The target was a DNA-directed DNA polymerase from Gammaproteobacteria, possibly a single domain of it.

Target sequence: MVGFFIALAQQFQRELYRKVFFNEPYEEYISDLVSNLRKGELNDQLVYRKRLRRKLEDHQRNVQPHVQAARKLDRPRRWVSYVITLNGPEPIEKLNSPIDYQHYIDRQIEPVADGILHFLNDSFEQIAADQLALF

Starting minibinder sequence: SEREALIAKQGNLLSRVTDSIKAKVDAWRPGDSADILFAIIKEAEIIRDPAILYIKKNGIQGDKQWTGNVAMLNKIIATAKQKLAEKLAQ

Co-folded model of the target and the binder:
């Protein structure tokens, strides 16, 4: 749960809700944000941060993403800052792989958007489908 | 008027969203994660702050639906913070 509060999600939720309440064009905003995310323009906002609750050697059965990232460090701290890449979680100190933007769309953008869109009889899926229909 | 209709439409949306968040804070029990309370506080603030701005920009400080929902969001935040403090003290 604590790792759910990445900068992208917080900024997106705030601006989306503002646009909805002020009756501004929120669907275009969502589409533009997704486009900018895929272009790599939002990369500094994609950092998860999660606390290590146990020693790394004790996590043999359940290898959560922050543990996977921490194991790549020589001296892991109590808080792990990491990004989800196409090769799995990587700590920001040793980030080498391409970012998995689809992960951020699926796990951050879509859930935040759908949290208010269903009150408007809309959905992230509908907005994505409408964009494809324009082609 | 079209302005009054839009204010009422957006006020109804505000009420539905506020009720959803109230249900979340009311449903939280001490066995649940503290992270849920952090999320509730953040969501309530993200809704309350633009609602306050909307009230000011539209000159509707007398609108009972809008001001009542802002008051409810403040109560939700206070309740979630109280529950969080009790959870973290354990």
């Amino acid at each position: 749960m604590v790792g759910f509060f990445i900068a992208l999600a917080q900024q997106f939720q705030r601006e989306l809700y503002r646009k909805v309440f002020f009756n501004e064009p929120y669907e275009e905003y969502i589409s533009d944000l997704v486009s900018n995310l895929r272009k790599g323009e939002l990369n500094d906002q994609l950092v998860y941060r999660k606390r290590l609750r146990r020693k790394l050697e004790d996590h043999q059965r359940n290898v959560q993403p922050h543990v996977q990232a921490a194991r790549k460090l020589d001296r892991p701290r109590r808080w792990v800052s990491y990004v989800i890449t196409l090769n799995g979680p990587e700590p920001i100190e040793k980030l080498n792989s391409p970012i998995d933007y689809q992960h951020y769309i699926d796990r951050q953008i879509e859930p935040v958007a759908d949290g208010i869109l269903h009150f408007l009889n809309d959905s992230f899926e509908q907005i994505a489908a409408d964009q494809l229909a324009l082609f | 008027s079209e302005r009054e209709a839009l204010i009422a439409k957006q006020g109804n949306l505000l009420s539905r969203v506020t009720d959803s968040i109230k249900a979340k804070v009311d449903a939280w029990r001490p066995g649940d994660s503290a992270d849920i309370l952090f999320a509730i506080i953040k969501e309530a603030e993200i809704i309350r702050d633009p609602a306050i701005l909307y009230i000011k920009k539209n000159g509707i400080q007398g609108d009972k639906q809008w001001t009542g929902n802002v008051a409810m969001l403040n109560k939700i935040i206070a309740t979630a913070k109280q529950k969080l403090a009790e959870k973290l003290a354990q």

All structures and binding effects reported here were computed, not measured.

## Candidate 1

When E43→V + L53→V was introduced into the starting design, predicted binding declined. In binder helix 2, E43 had hydrogen-bonded to target Y17, whereas valine only grazed target Q13 and Y17. Position 53 still met target F22. The lost bond was not necessarily the cause, since two added β-branched residues may also have strained the helix. The starting design remained the incumbent.

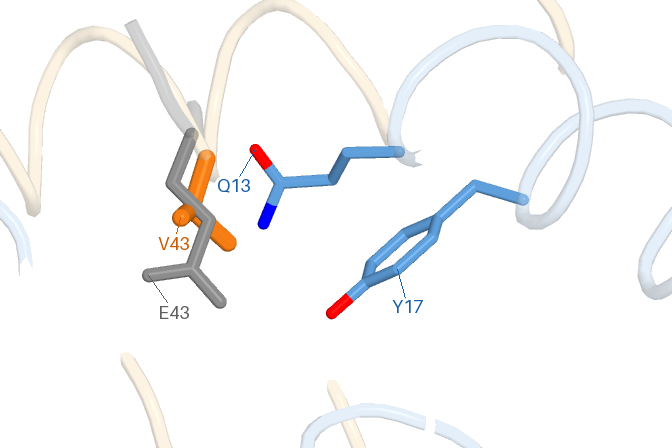
E43→V beside target Q13 and Y17, with the old side chain gray, the new one orange and target residues blue. Each close-up shows one of several predicted models, with close polar atoms joined by dashes; only those that persist from model to model count as bonds in the text.

## Candidate 2

With the binder carrying K42→M + I47→V, its computed affinity rose. In helix 2, K42 had held a positive charge near target R14; methionine instead rested against target F5 and Q10. V47 kept isoleucine's contacts with target Y17 and F21, and binder V17 also reached F21. Relief of charge repulsion was a plausible explanation, although neither replacement was tested alone. This candidate became the incumbent.

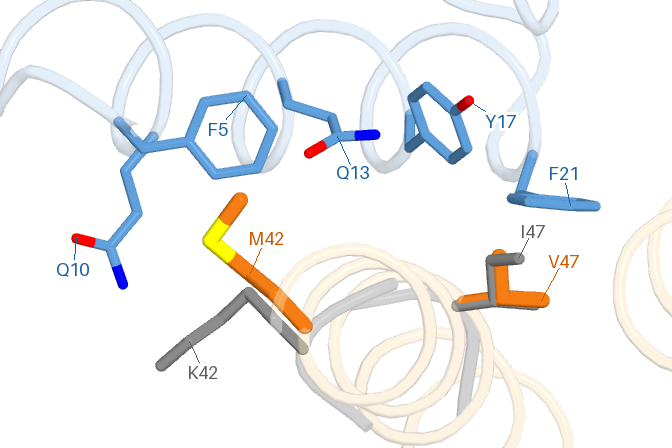
K42→M + I47→V with target F5, Q10, Q13, Y17 and F21.

## Candidate 3

According to the prediction, the L14→K + V47→I variant bound no differently from the incumbent. In helix 1, K14 still touched target F21, presumably through its aliphatic stem, and position 47 kept its partners. Binder R16 lost its hydrogen bond to the target F119 backbone, and binder Y54 left target F22, without evident cost. Neither replacement was kept.

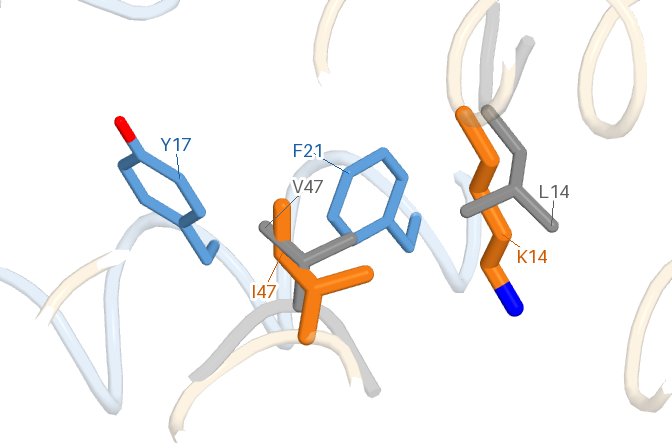
L14→K + V47→I with target Y17 and F21.

## Candidate 4

The M42→L + L53→E variant was expected to bind as well as the incumbent. Leucine reproduced methionine's contacts with target F5 and Q10. Where L53 had only brushed target F22, glutamate lay against it and formed a salt bridge with target R18. Exposed ion pairs often barely repay their desolvation, which may explain the lack of gain. The incumbent stood.

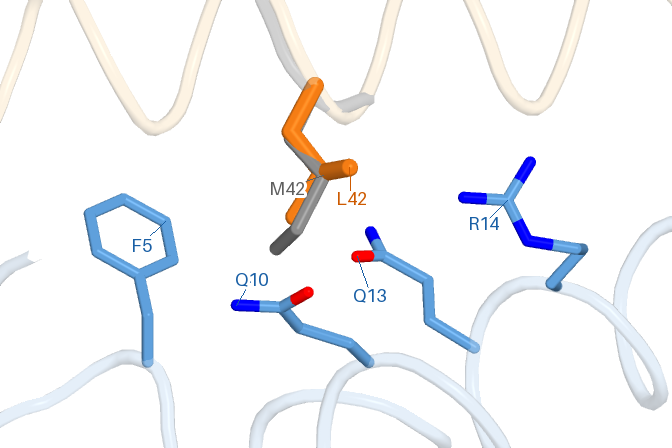
M42→L with target F5, Q10, Q13 and R14.

## Candidate 5

The pair L14→V + I46→M left the modelled strength of the interaction unchanged. V14 still reached target F21. In helix 2, methionine retained isoleucine's contacts with target Q13 and R14 but exchanged target Y17 for Q10, while binder L13 lost target F119. These hydrophobic substitutions appeared to be tolerated, but were not carried forward.

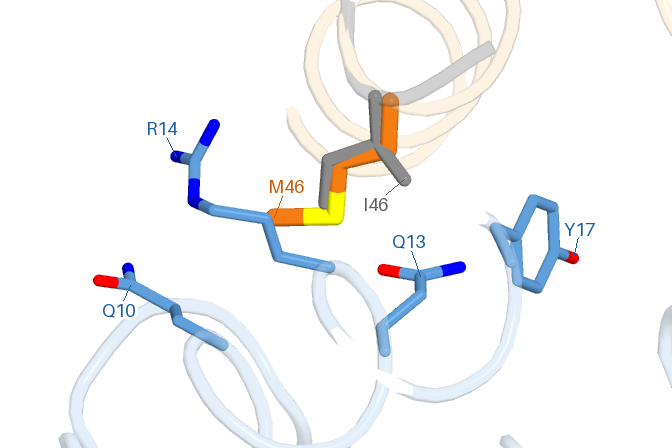
I46→M with target Q10, Q13, R14 and Y17.

## Candidate 6

Predicted binding after V17→L + E43→D was on par with that of the incumbent. In helix 1, L17 added target I116 to its contacts with F21 and F119. The shorter D43 lost its hold on target Y17, including the hydrogen bond. Target F21 gained binder P50 and W66 but lost L13, and binder A39 left target F5. Gains may have offset losses, or the bond may have mattered little. The incumbent was retained.

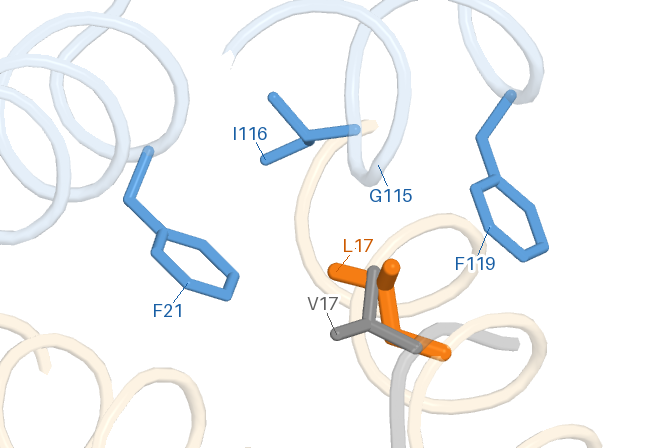
V17→L with target F21, G115, I116 and F119.

## Candidate 7

When R16→E + F38→R was introduced into the incumbent, computed binding held steady. In helix 1, E16 stayed against target F119 but could not donate arginine's hydrogen bond to its backbone. Position 38, in helix 2, had no stable target contact with either side chain. The backbone bond thus seemed dispensable. The pair was set aside.

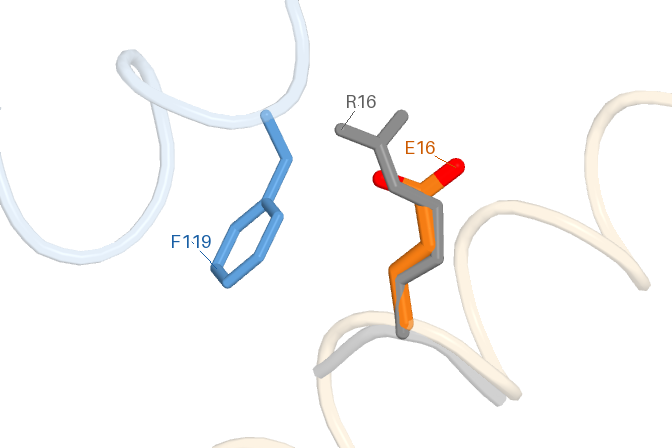
R16→E with target F119.

## Candidate 8

With L13→V + S20→E in the binder, predicted affinity fell. In helix 1, L13 had spanned target F21, F119 and L120, whereas valine reached only L120. E20 kept serine's contact with target F119 and added a hydrogen bond to target H118. Binder V17 shifted from target F21 to Y17, and binder P50 met F21. Poorer filling of the hydrophobic patch was a likely cause, though a penalty from glutamate could not be excluded. Both replacements were dropped.

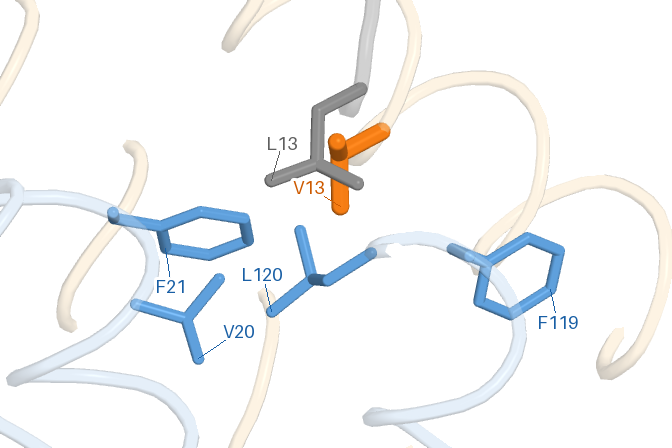
L13→V with target V20, F21, F119 and L120.

## Candidate 9

According to the prediction, the F38→R + P50→A variant bound better than the incumbent. The contacts hardly explained this: R38 gained a marginal touch on target F5, and A50 lightly met target F21 as well as the R18 and F22 that proline had grazed. Removing a proline may have regularized helix 2. F38→R had brought no gain alongside R16→E, which supported this reading without proving it. Both replacements entered the incumbent.

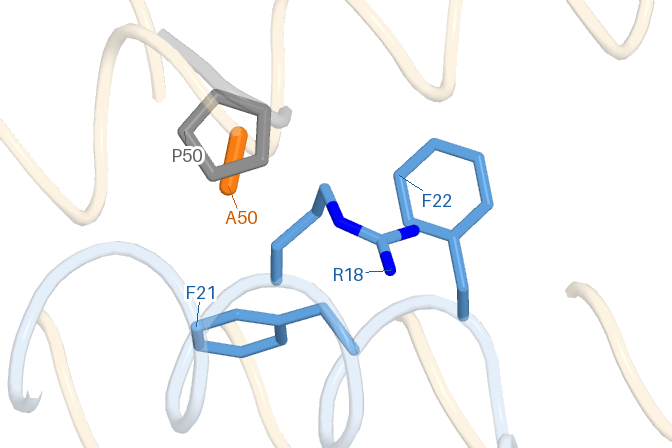
P50→A with target R18, F21 and F22.

## Candidate 10

The M42→L + G62→N variant was expected to bind as tightly as the incumbent. Leucine preserved the contact with target Q10 and added target F5, while loop position 62 made no lasting target contact before or after. Leucine and methionine, both uncharged and similar in size, again seemed interchangeable. The incumbent was unchanged.

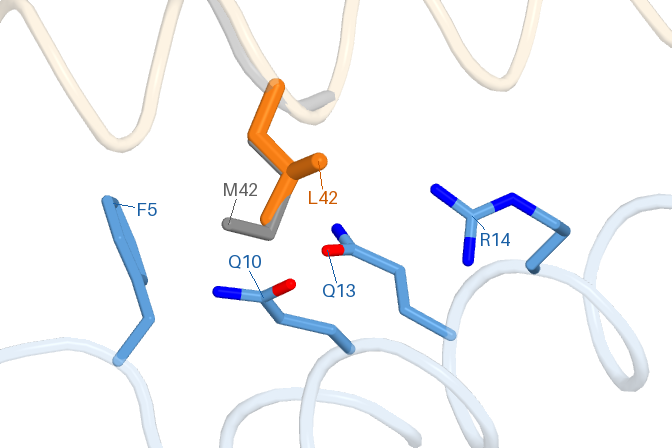
M42→L beside target F5, Q10, Q13 and R14.

## Candidate 11

The combination A23→S + L53→E neither strengthened nor weakened the predicted interaction. Position 23, in helix 1, remained off the interface. E53 lay against target F22 as leucine had, this time without a salt bridge. Binder V17 moved from target F21 to Y17, and binder E43 and A50 settled against target Q13 and F21, respectively. Position 53 apparently did not need a hydrophobic residue. Neither replacement was adopted.

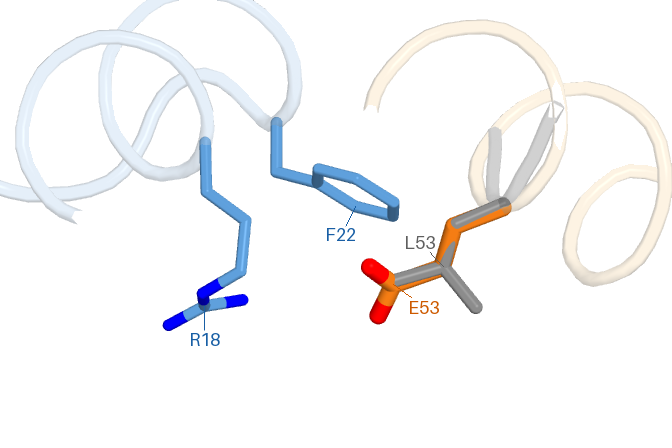
L53→E with target R18 and F22.

## Candidate 12

Computed binding after A50→M + K57→Y matched that of the incumbent. Methionine turned alanine's light touches on target F21 and F22 into firm contacts, and Y57, further along helix 2, met F22 as lysine had. However, binder V17, V47 and Y54 all lost target F21, suggesting that the added bulk merely displaced existing packing. The incumbent stayed.

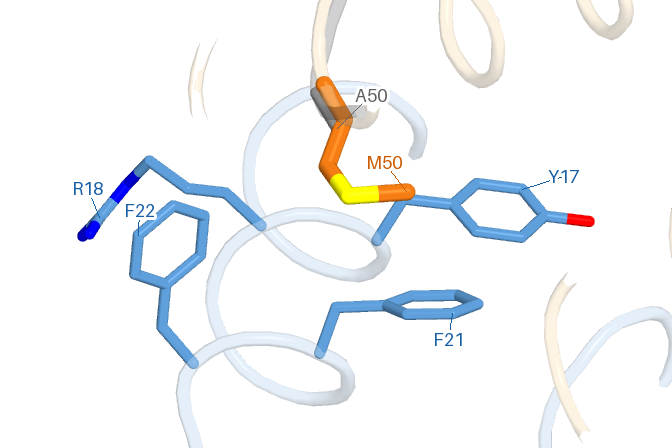
A50→M with target Y17, R18, F21 and F22.

## Candidate 13

When R16→K + V17→I was introduced, modelled binding stayed level. Lysine kept contact with target F119 but lost the backbone hydrogen bond, and isoleucine added target Y17 to F21 and F119. Binder D35, E43 and A50 gained contacts with target F4, Q13 and F21, respectively, while binder L6 left target N23. These conservative replacements seemed only to redistribute packing and were not kept.

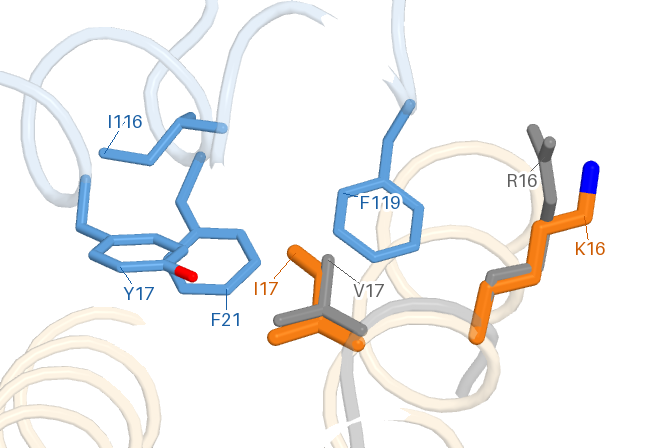
R16→K + V17→I with target Y17, F21, I116 and F119.

## Candidate 14

With the binder carrying I46→L + Y54→E, its predicted affinity fell sharply. In helix 2, L46 kept target Q13 and R14 but lost Y17. Y54 had covered target F21 and F22, whereas glutamate reached only F22. Binder D35 gained target F4. Because I46→M had also lost Y17 in a candidate that held steady, the likelier cause was a carboxylate replacing a ring beside two phenylalanines, although this was not isolated. The candidate was rejected.

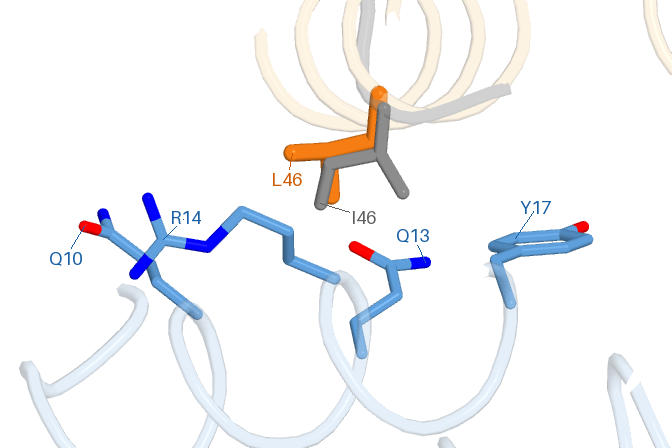
I46→L with target Q10, Q13, R14 and Y17.

## Candidate 15

According to the prediction, the R16→W + A39→I variant bound much as the incumbent did. Tryptophan lay against target F119 without arginine's backbone bond, and I39, in helix 2, extended alanine's contact with target F5 to F4. Extra hydrophobic bulk at these sites appeared to offer no net benefit, and the incumbent was retained.

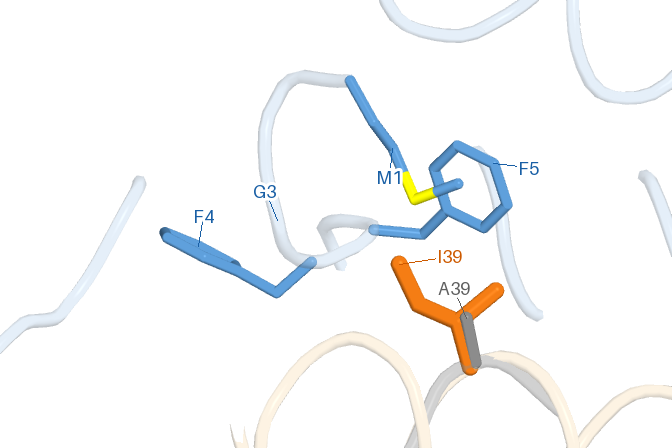
A39→I with target M1, G3, F4 and F5.

## Candidate 16

The M42→L + A50→I variant was expected to equal the incumbent in binding. L42 met target Q10 as methionine had. I50 pressed against target Y17, R18, F21 and F22, where alanine had made only glancing contacts, but binder Y54 lost F21. A larger residue at 50 again seemed to compete with its neighbor. Neither replacement was carried forward.

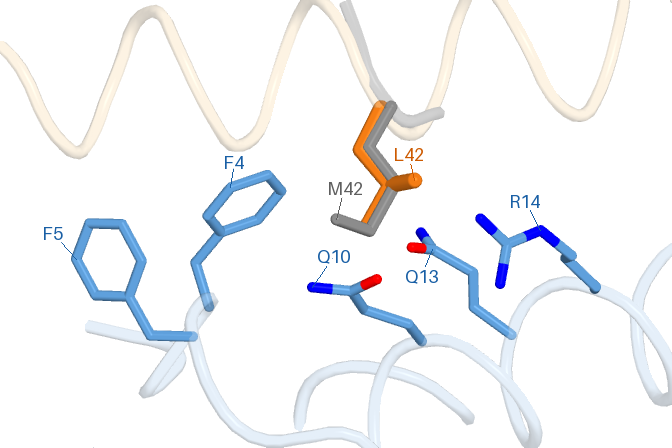
M42→L with target F4, F5, Q10, Q13 and R14.

## Candidate 17

Predicted binding after R16→A + D35→E was comparable to that of the incumbent. Even alanine maintained contact with target F119, although the backbone bond was lost. In helix 2, position 35 traded a faint contact with target F4 for equally faint ones with target V2 and G3. Neither original side chain appeared essential, and the incumbent stood.

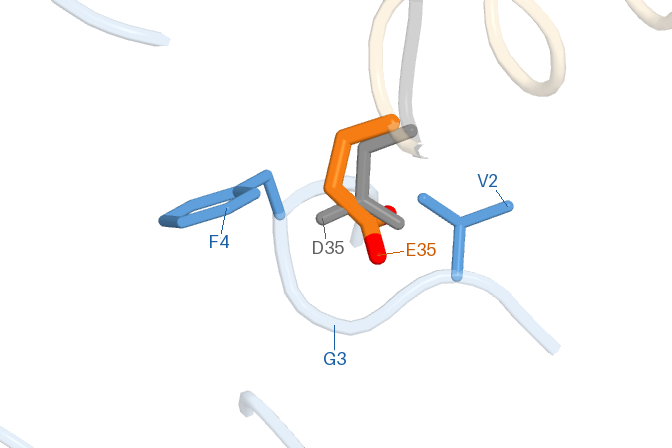
D35→E with target V2, G3 and F4.

## Final design and target preferences

The best design was candidate 9, which carried F38→R + K42→M + I47→V + P50→A relative to the start. It was predicted to bind far better than the starting design, with a confidently modelled interface.

Final sequence: SEREALIAKQGNLLSRVTDSIKAKVDAWRPGDSADILRAIIMEAEIVRDAAILYIKKNGIQGDKQWTGNVAMLNKIIATAKQKLAEKLAQ

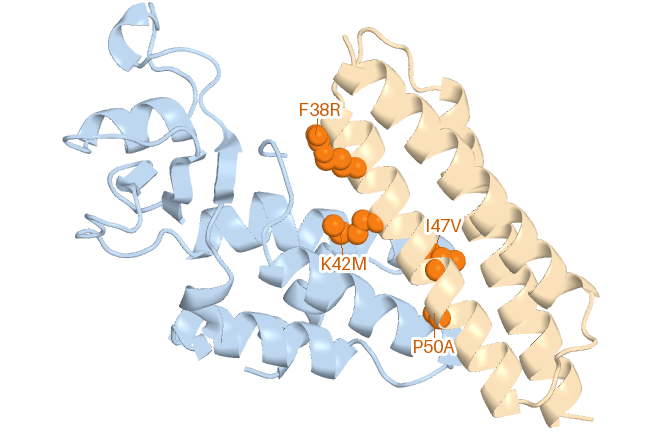
The final complex, with the target pale blue, the binder pale orange and side chains that differ from the start as orange spheres.

The predictions favored hydrophobic coverage of target Y17, F21, F22, F119 and L120. Binder L13, L14 and V17 supplied it from helix 1, and I46, V47, L53 and Y54 from helix 2. Binder Q10 added hydrogen bonds to the target V20 and F21 backbone, and binder E43 bonded to target Y17.

Because replacements came in pairs, preferences at single binder positions remained inferences. The models favored leucine at 13, an aromatic ring at 54, medium-sized aliphatic residues at 17, 46 and 47, and methionine or leucine at 42. Alanine sufficed at 50, and position 16 accepted widely different side chains. The predictions argued against a positive charge at 42 near target R14, proline at 50, valines at both 43 and 53, shortening L13 alongside S20→E and, most strongly, Y54→E alongside I46→L.